# Designing a minibinder for a bacterial glyoxalase/fosfomycin resistance/dioxygenase domain-containing protein

Target sequence: MLKSFYPVLMLDKIREQADFFINFFNFEESFVCDWYISLKNDNGFELALIDSQHETIPNNYRHMTKGIILNFEVDDVDKIYNSIKDKVNIVYDIKDEDFGQRHFIVEGPNEILIDVIQPIPPSEEFLKNYL

Starting binder sequence: NIPKRKVAAAVSSAKSSPRSKEIVRAVAESFFIKGRLDLRELRKLKELSKSDPESLLKAVEAFNKETGKTTREYVILTSILKLLIKEQ

Backbone model:
């Protein structure tokens, strides 16, 4: 049985890139060495950064991470939006979706997307998909 | 003819019934696994929403408070239950 799950982002300049998650999403370093940084937040959610060229990555897989969306569900999306909107690259402005999200999307390291989401009631039409 | 203030006092002081709590827990556990309600669960919710709508809503509130969640699942489940009560 799976006991834990966390993404490991293959990036360059991982100390600088970790600052994105620390400064804007309240992560803290739980482990740091020259080629690996583990981050945790107050709720125990974890992600890590690894030097994309590190020898522990199989040879043909040493690529910078892209093409992924990290979904960050939050209690108050407007509070986070107002605190960081002038400090980050917002690539999808804050909006209510009929499928039950109020969210905005930020560009993270290496074009990784961060979807910052507050659950809201879906439209009545969309709720039919759950019945 | 029962006086309105007796009804209002009983409703305002009432807590969720054990049956409402049991049904809400069973539905929530199935919903978290299956991702939707089946017809038997939906019928139980519809029946309870007619007979005891306030107890049902309080049971959902109590469930959310016990799990500590303002999560997607809580929002969707409460939205479904409110819709079922509205359609009565």
């Amino acid at each position: 049985m799976l006991k834990s799950f966390y993404p490991v982002l293959m990036l360059d300049k991982i100390r600088e890139q970790a600052d994105f998650f620390i400064n804007f999403f309240n992560f803290e370093e739980s482990f740091v060495c020259d080629w690996y940084i583990s981050l945790k937040n107050d709720n125990g959610f974890e992600l890590a950064l690894i030097d994309s060229q590190h020898e522990t990555i199989p040879n043909n897989y040493r690529h910078m991470t892209k093409g992924i969306i990290l979904n960050f569900e939050v209690d108050d999306v407007d509070k986070i939006y107002n605190s960081i909107k002038d400090k980050v690259n917002i690539v999808y402005d804050i909006k209510d979706e009929d499928f039950g999200q109020r969210h905005f999307i930020v560009e993270g390291p290496n074009e990784i997307l961060i979807d910052v989401i507050q659950p809201i009631p879906p439209s009545e039409e969309f709720l039919k998909n759950y019945l | 003819n029962i006086p309105k203030r007796k009804v209002a006092a009983a409703v305002s002081s009432a807590k969720s019934s054990p049956r409402s709590k049991e049904i809400v827990r069973a539905v929530a556990e199935s919903f978290f696994i299956k991702g939707r309600l089946d017809l038997r669960e939906l019928r139980k919710l519809k029946e309870l929403s007619k007979s005891d709508p306030e107890s049902l809503l309080k049971a959902v509130e109590a469930f959310n408070k016990e799990t500590g969640k303002t999560t997607r699942e809580y929002v969707i489940l409460t939205s479904i239950l409110k819709l079922l009560i509205k359609e009565q």

All the structures and outcomes here come from computational predictions of the interface, and none has been measured.

## Step 1: I33E, F63Y and I80L

When I33E, F63Y and I80L are introduced into the starting design, predicted binding holds steady. Binder positions 33 and 63 have no persistent target contact in either form. Position 80, on the binder's fifth helix, trades the target's Tyr130 for Leu127 and Leu131. The binder's Leu84 also reaches Leu131, but its Lys86 loses a salt bridge to the target's Glu124. The gains and losses may simply cancel, and the starting design remains the current lead.

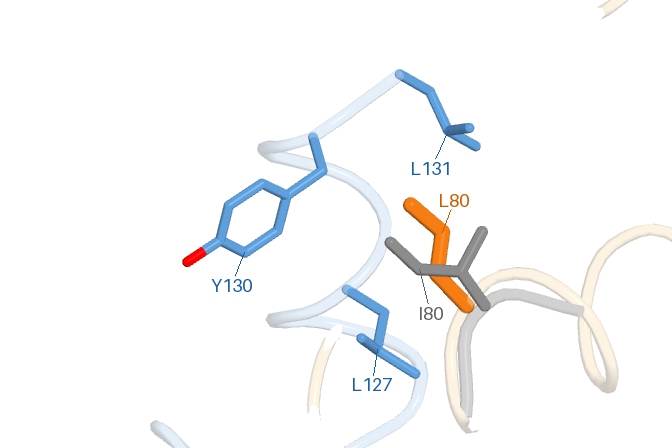
I80L beside the target's Leu127, Tyr130 and Leu131, with the old side chain gray, the new one orange and target residues blue. The close-ups each come from a single predicted structure, whose polar contacts are dashed; the discussion ignores those that don't recur across predictions.

## Step 2: T70N, V75I and S79Y

Taken together, T70N, V75I and S79Y appear to disfavor binding in the model. In the lead, the loop residue Thr70 only grazes the target, Val75 rests on the target's Pro119, Ile120 and Pro121, and Ser79 lies against its Leu127. The variant has no reliable placement, so I cannot read its contacts. Tyrosine may be too bulky for a serine's space, but that is a guess. The mutations are dropped.

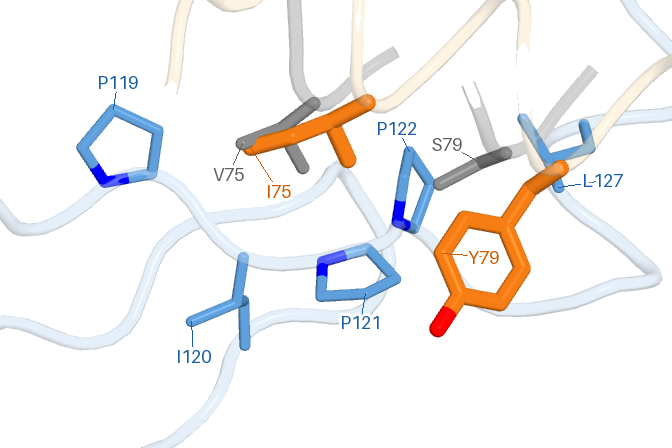
V75I and S79Y with target residues Pro119 to Pro122 and Leu127.

## Step 3: T71I, V75I and K86H

The binder is modified through T71I, V75I and K86H, and its predicted affinity falls. Thr71 had only brushed the target's Pro119, whereas Lys86 paired with its Glu124. Histidine, shorter and mostly uncharged, would be a poor substitute in that salt bridge. The model cannot place this variant with confidence, so the cause stays open and the lead stands.

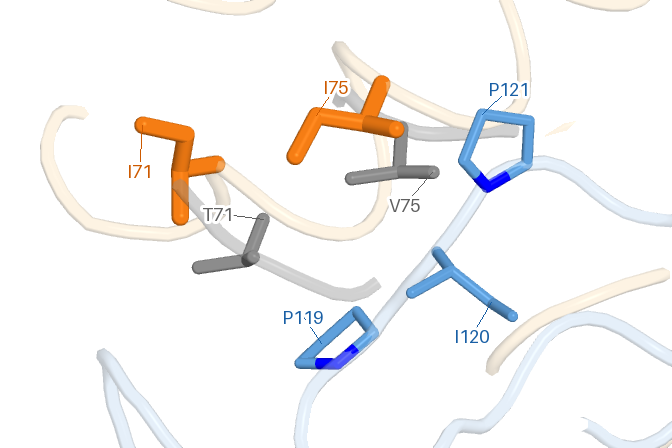
V75I and T71I near the target's Pro119, Ile120 and Pro121.

## Step 4: V75S and L83Y

The way I see it, V75S with L83Y is a predicted loss for binding. Serine offers less nonpolar surface to the target's Pro119 to Pro121 stretch, and tyrosine puts a large ring where Leu83 fitted against the target's Glu124 and Leu127. Either could hurt, and no dependable complex emerges to tell them apart. Neither is kept.

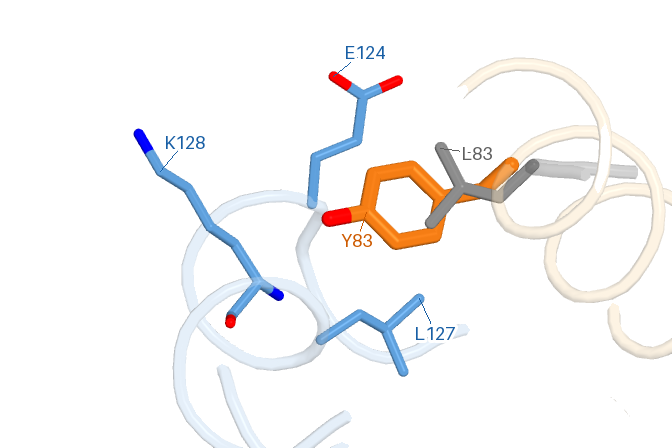
L83Y beside the target's Glu124, Leu127 and Lys128.

## Step 5: R72K and S79D

When R72K and S79D enter the lead, modelled binding declines. Arg72, on the fifth helix, forms a salt bridge with the target's Glu73 and leans on its Pro119. Lysine keeps the charge but changes the reach and hydrogen-bonding geometry, while Asp79 would press a charge against the target's nonpolar Leu127. These are only suspicions, since the binding mode is unresolved. The lead is unchanged.

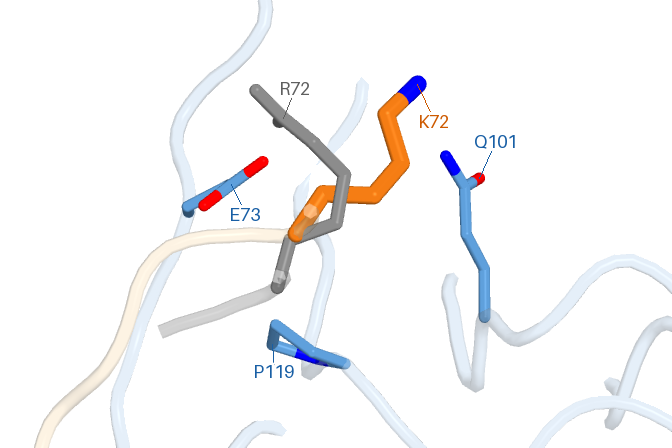
R72K, with the variant laid onto the earlier design's pose, near the target's Glu73, Gln101 and Pro119.

## Step 6: G35D, L42F and I76Y

As a group, G35D, L42F and I76Y appear to weaken predicted binding. The binder's Gly35 and Leu42 sit at the fringe, skimming the target's Tyr130 and Leu131 respectively, while Ile76 lies directly against Tyr130. All the replacements are larger and might crowd this end of the target, though the variant's position is too uncertain to check. They are set aside.

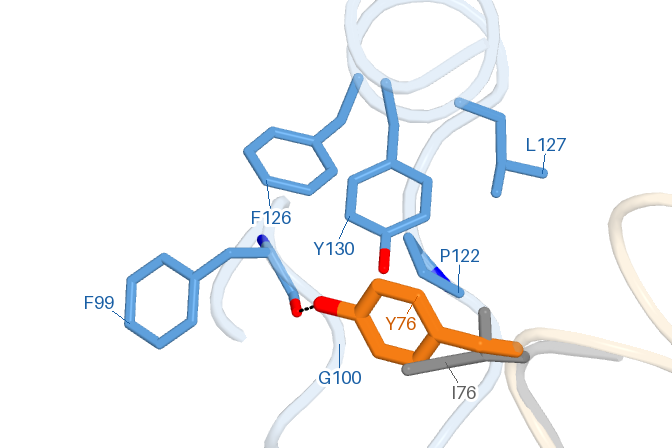
I76Y among the target's Phe99, Gly100, Pro122, Phe126, Leu127 and Tyr130.

## Step 7: F31A and V75W

It is through F31A and V75W that the binder changes next, and its expected affinity falls. Alanine removes the ring that the second helix rests on the target's Tyr130, and tryptophan adds considerable bulk over its Pro119 to Pro121. No convincing arrangement of the two proteins results, so I cannot apportion the loss. The starting design stays in front.

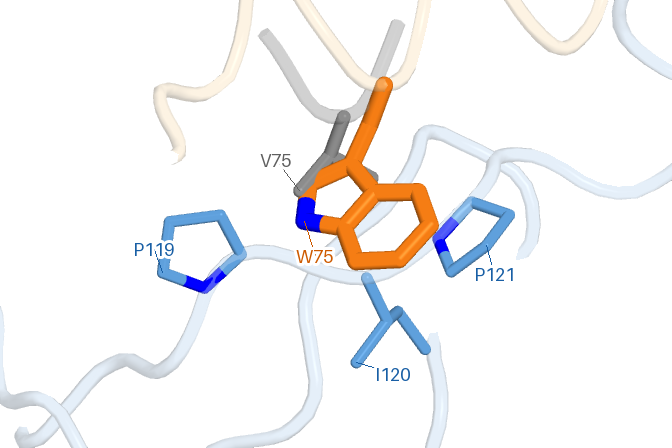
V75W at the target's Pro119, Ile120 and Pro121.

## Step 8: P53L, V75I and I80L

As I read it, the combination of P53L, V75I and I80L is a large predicted gain for binding. Ile75 covers the same Pro119 to Pro121 stretch as valine, with slightly more hydrocarbon. Leu80 keeps the target's Tyr130 and adds Leu127 and Leu131. The binder also shifts: Phe31 leaves Tyr130, and the third helix comes in, with Leu39 and Leu42 on Tyr130 and Arg43 on Leu131.

Wrapping the target's hydrophobic tail between two helices plausibly explains the gain. Position 53 makes no lasting target contact, though removing its proline could affect the fourth helix. V75I and I80L have each appeared in other company without benefit, so no single mutation earns the credit. All three go into the new lead.

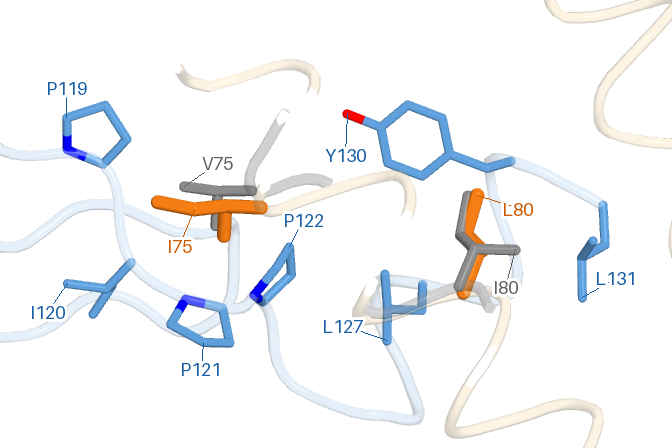
V75I and I80L with the target's Pro119 to Pro122, Leu127, Tyr130 and Leu131.

## Step 9: L42F and L83I

When L42F and L83I are introduced into the current lead, predicted binding declines sharply. Phe42 still meets the target's Tyr130, and Ile83 its Glu124 and Leu127. The binder's Lys46 gains Leu131, but its Glu87 now sits close to Glu124. Repulsion between these acids may contribute, as may a poorer fit of the reshaped side chains. Both leucines stay.

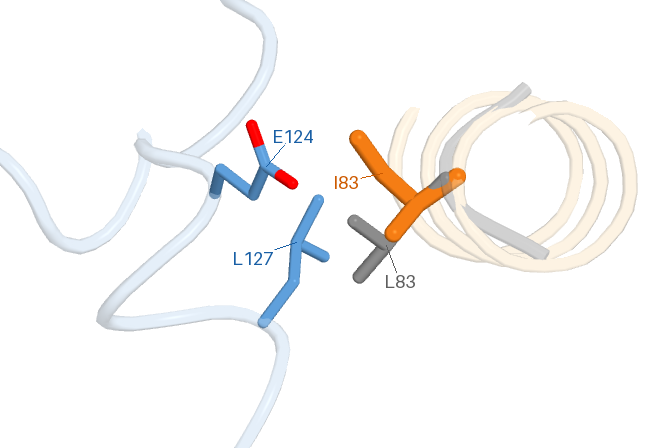
L83I against the target's Glu124 and Leu127.

## Step 10: R72A and L83V

Taken as a pair, R72A and L83V appear to disfavor binding strongly in the prediction. Ala72 still touches the target's Pro119 but cannot form the salt bridge to Glu73. Val83 keeps Glu124 but no longer reaches Leu127. Shortening these side chains gives up both a charge pair and hydrophobic contact, and either could account for the drop. The lead holds.

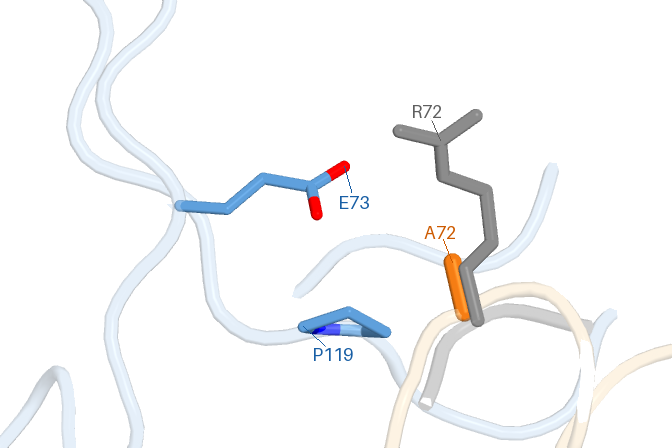
R72A near the target's Glu73 and Pro119.

## Step 11: L39R and R72I

The binder is altered through L39R and R72I, and its computed affinity falls steeply. Arg39 stays on the target's Tyr130 and adds a hydrogen bond to the backbone of Asn129. Ile72 retains Pro119 but, like alanine, forfeits Glu73. The recurring loss suggests that position 72 needs its charge, although Arg39 may carry a cost of its own. Neither mutation goes forward.

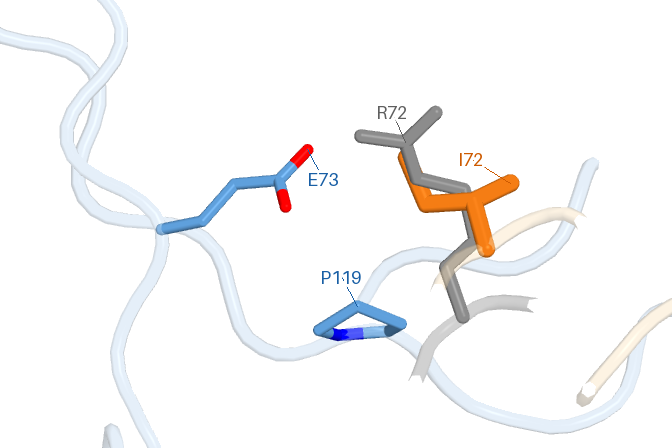
R72I near the target's Glu73 and Pro119.

## Step 12: R43V, L80F and L83Y

To my eye, R43V, L80F and L83Y amount to a large predicted loss for binding. Valine shortens the side chain that lay on the target's Leu131, while aromatic rings replace the leucines flanking its Leu127. The model finds no trustworthy complex, as happened with L83Y before. Crowding is a reasonable but unproven explanation, and the lead is retained.

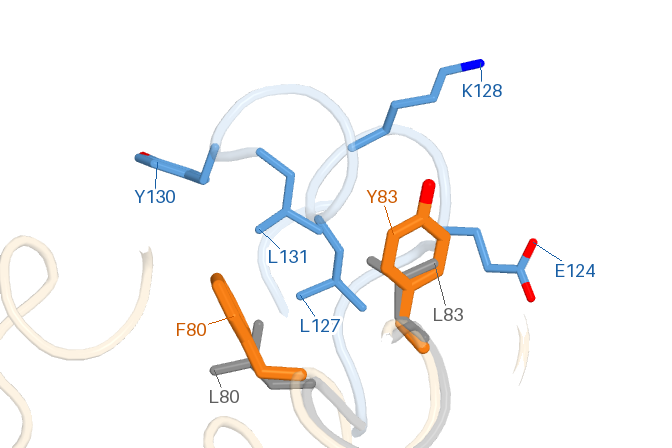
L80F and L83Y with the target's Glu124, Leu127, Lys128, Tyr130 and Leu131.

## Step 13: A10S, A26S and I75Y

When A10S, A26S and I75Y are added, modelled binding declines. Positions 10 and 26, in the first two helices, remain out of regular contact with the target. Tyr75 touches Pro119, Ile120 and Pro121 just as isoleucine does, so the contacts do not explain the result. The ring may fit less well, or the serines may destabilize their helices. The lead keeps Ile75 and both alanines.

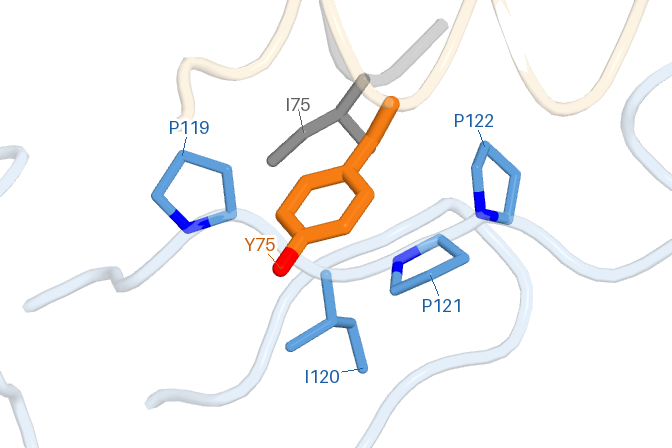
I75Y over target residues Pro119 to Pro122.

## Step 14: S79M, L83H and K86R

Considered together, S79M, L83H and K86R appear to cost a great deal of predicted affinity. These successive turns of the fifth helix face the target's Leu127 and Glu124. Methionine needs more room than serine, histidine is more polar than leucine, and arginine reshapes the charged partner of Glu124. With no credible docking of the variant, I cannot say which matters. All are discarded.

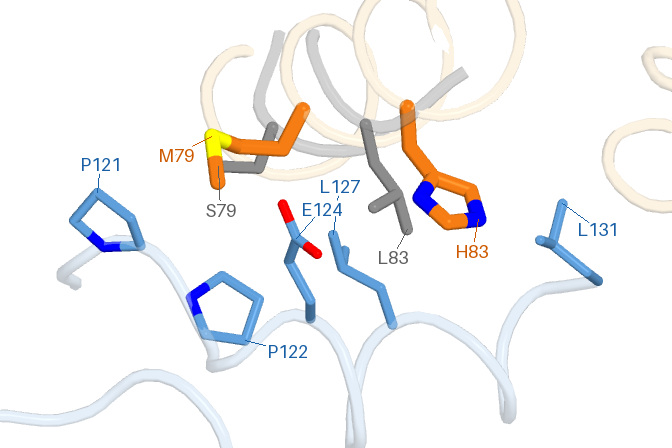
S79M and L83H near the target's Pro121, Pro122, Glu124, Leu127 and Leu131.

## Step 15: L39F and L80Y

It is through L39F and L80Y that the lead is modified, and its predicted affinity falls a long way. Phe39 stays on the target's Tyr130, but Tyr80 keeps only Leu131. The binder's Leu42 and Ile76 also lose Tyr130, and Ser79 loses Leu127. Leu83 picks up the target's Lys128, and Glu87 forms a salt bridge with it, evidently without compensating. I infer that the added bulk pries the hydrophobic contacts apart. The lead is unchanged.

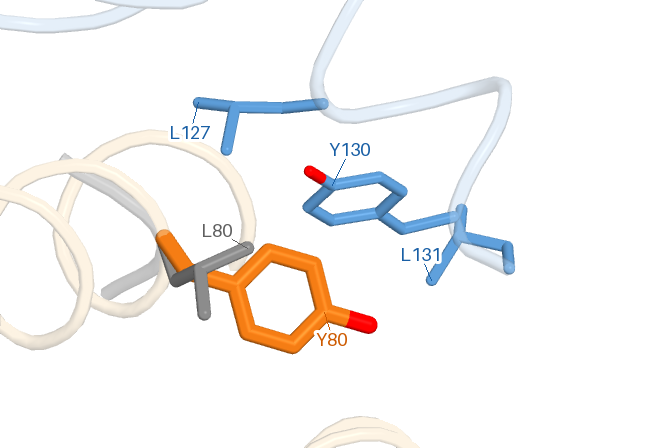
L80Y beside the target's Leu127, Tyr130 and Leu131.

## Step 16: R36V and D38L

The way I see it, R36V with D38L is a predicted gain for binding. Both lie in the binder loop just before the third helix, and neither holds a target contact before or after, so direct interactions do not explain it. Replacing these charged residues with nonpolar ones might help position the neighboring Leu39 and Leu42. Both mutations are kept.

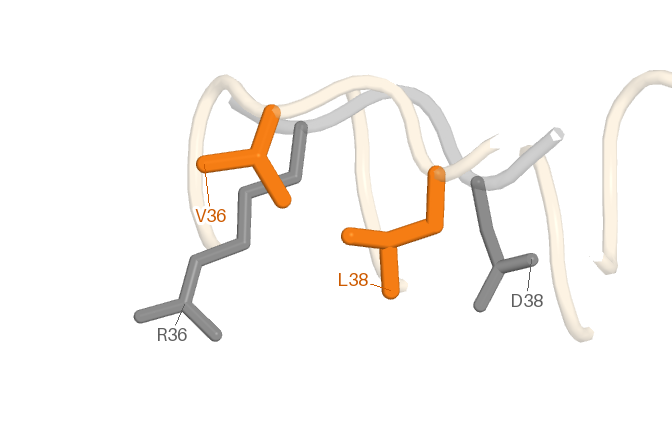
R36V and D38L, with no target residue close enough to be drawn.

## The final design and what the target wants

The best design overall carries R36V, D38L, P53L, V75I and I80L. Its interface is modelled with confidence, and it is predicted to bind far better than the start.

Final binder sequence: NIPKRKVAAAVSSAKSSPRSKEIVRAVAESFFIKGVLLLRELRKLKELSKSDLESLLKAVEAFNKETGKTTREYIILTSLLKLLIKEQ

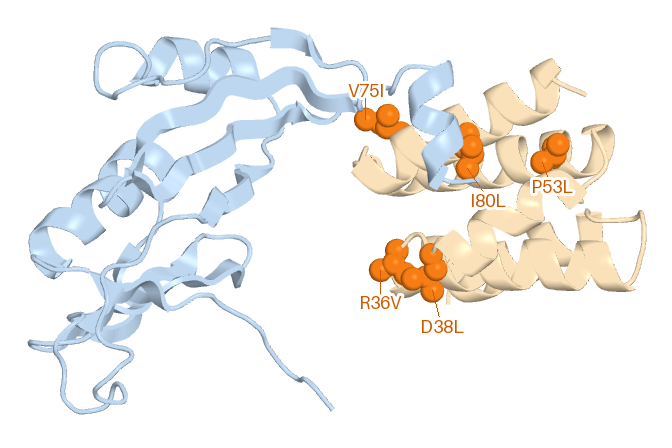
The final complex, with the target pale blue, the binder pale orange and side chains that differ from the start as orange spheres.

The predictions favor medium-sized aliphatic side chains around the target's C-terminal residues. The binder's Leu39, Leu42 and Ile76 cover Tyr130, while Leu80, Leu84 and Arg43 meet Leu131. Leu83 and the small Ser79 lie against Leu127, and Ile75 covers Pro119 to Pro121. Positive charges flank this patch, with the binder's Arg72 pairing with the target's Glu73 and Lys86 with Glu124. Nonpolar residues at binder positions 36 and 38 are favored as a pair, apparently indirectly.

The predictions argue against aromatic rings at binder positions 39, 42, 75, 76, 79, 80 and 83, against larger or charged residues at 79, and against replacing Arg72 or Leu83. Bringing an acid close to the target's Glu124 also looks unfavorable. Because every step combines mutations, these preferences are inferred from patterns across variants, and none is isolated.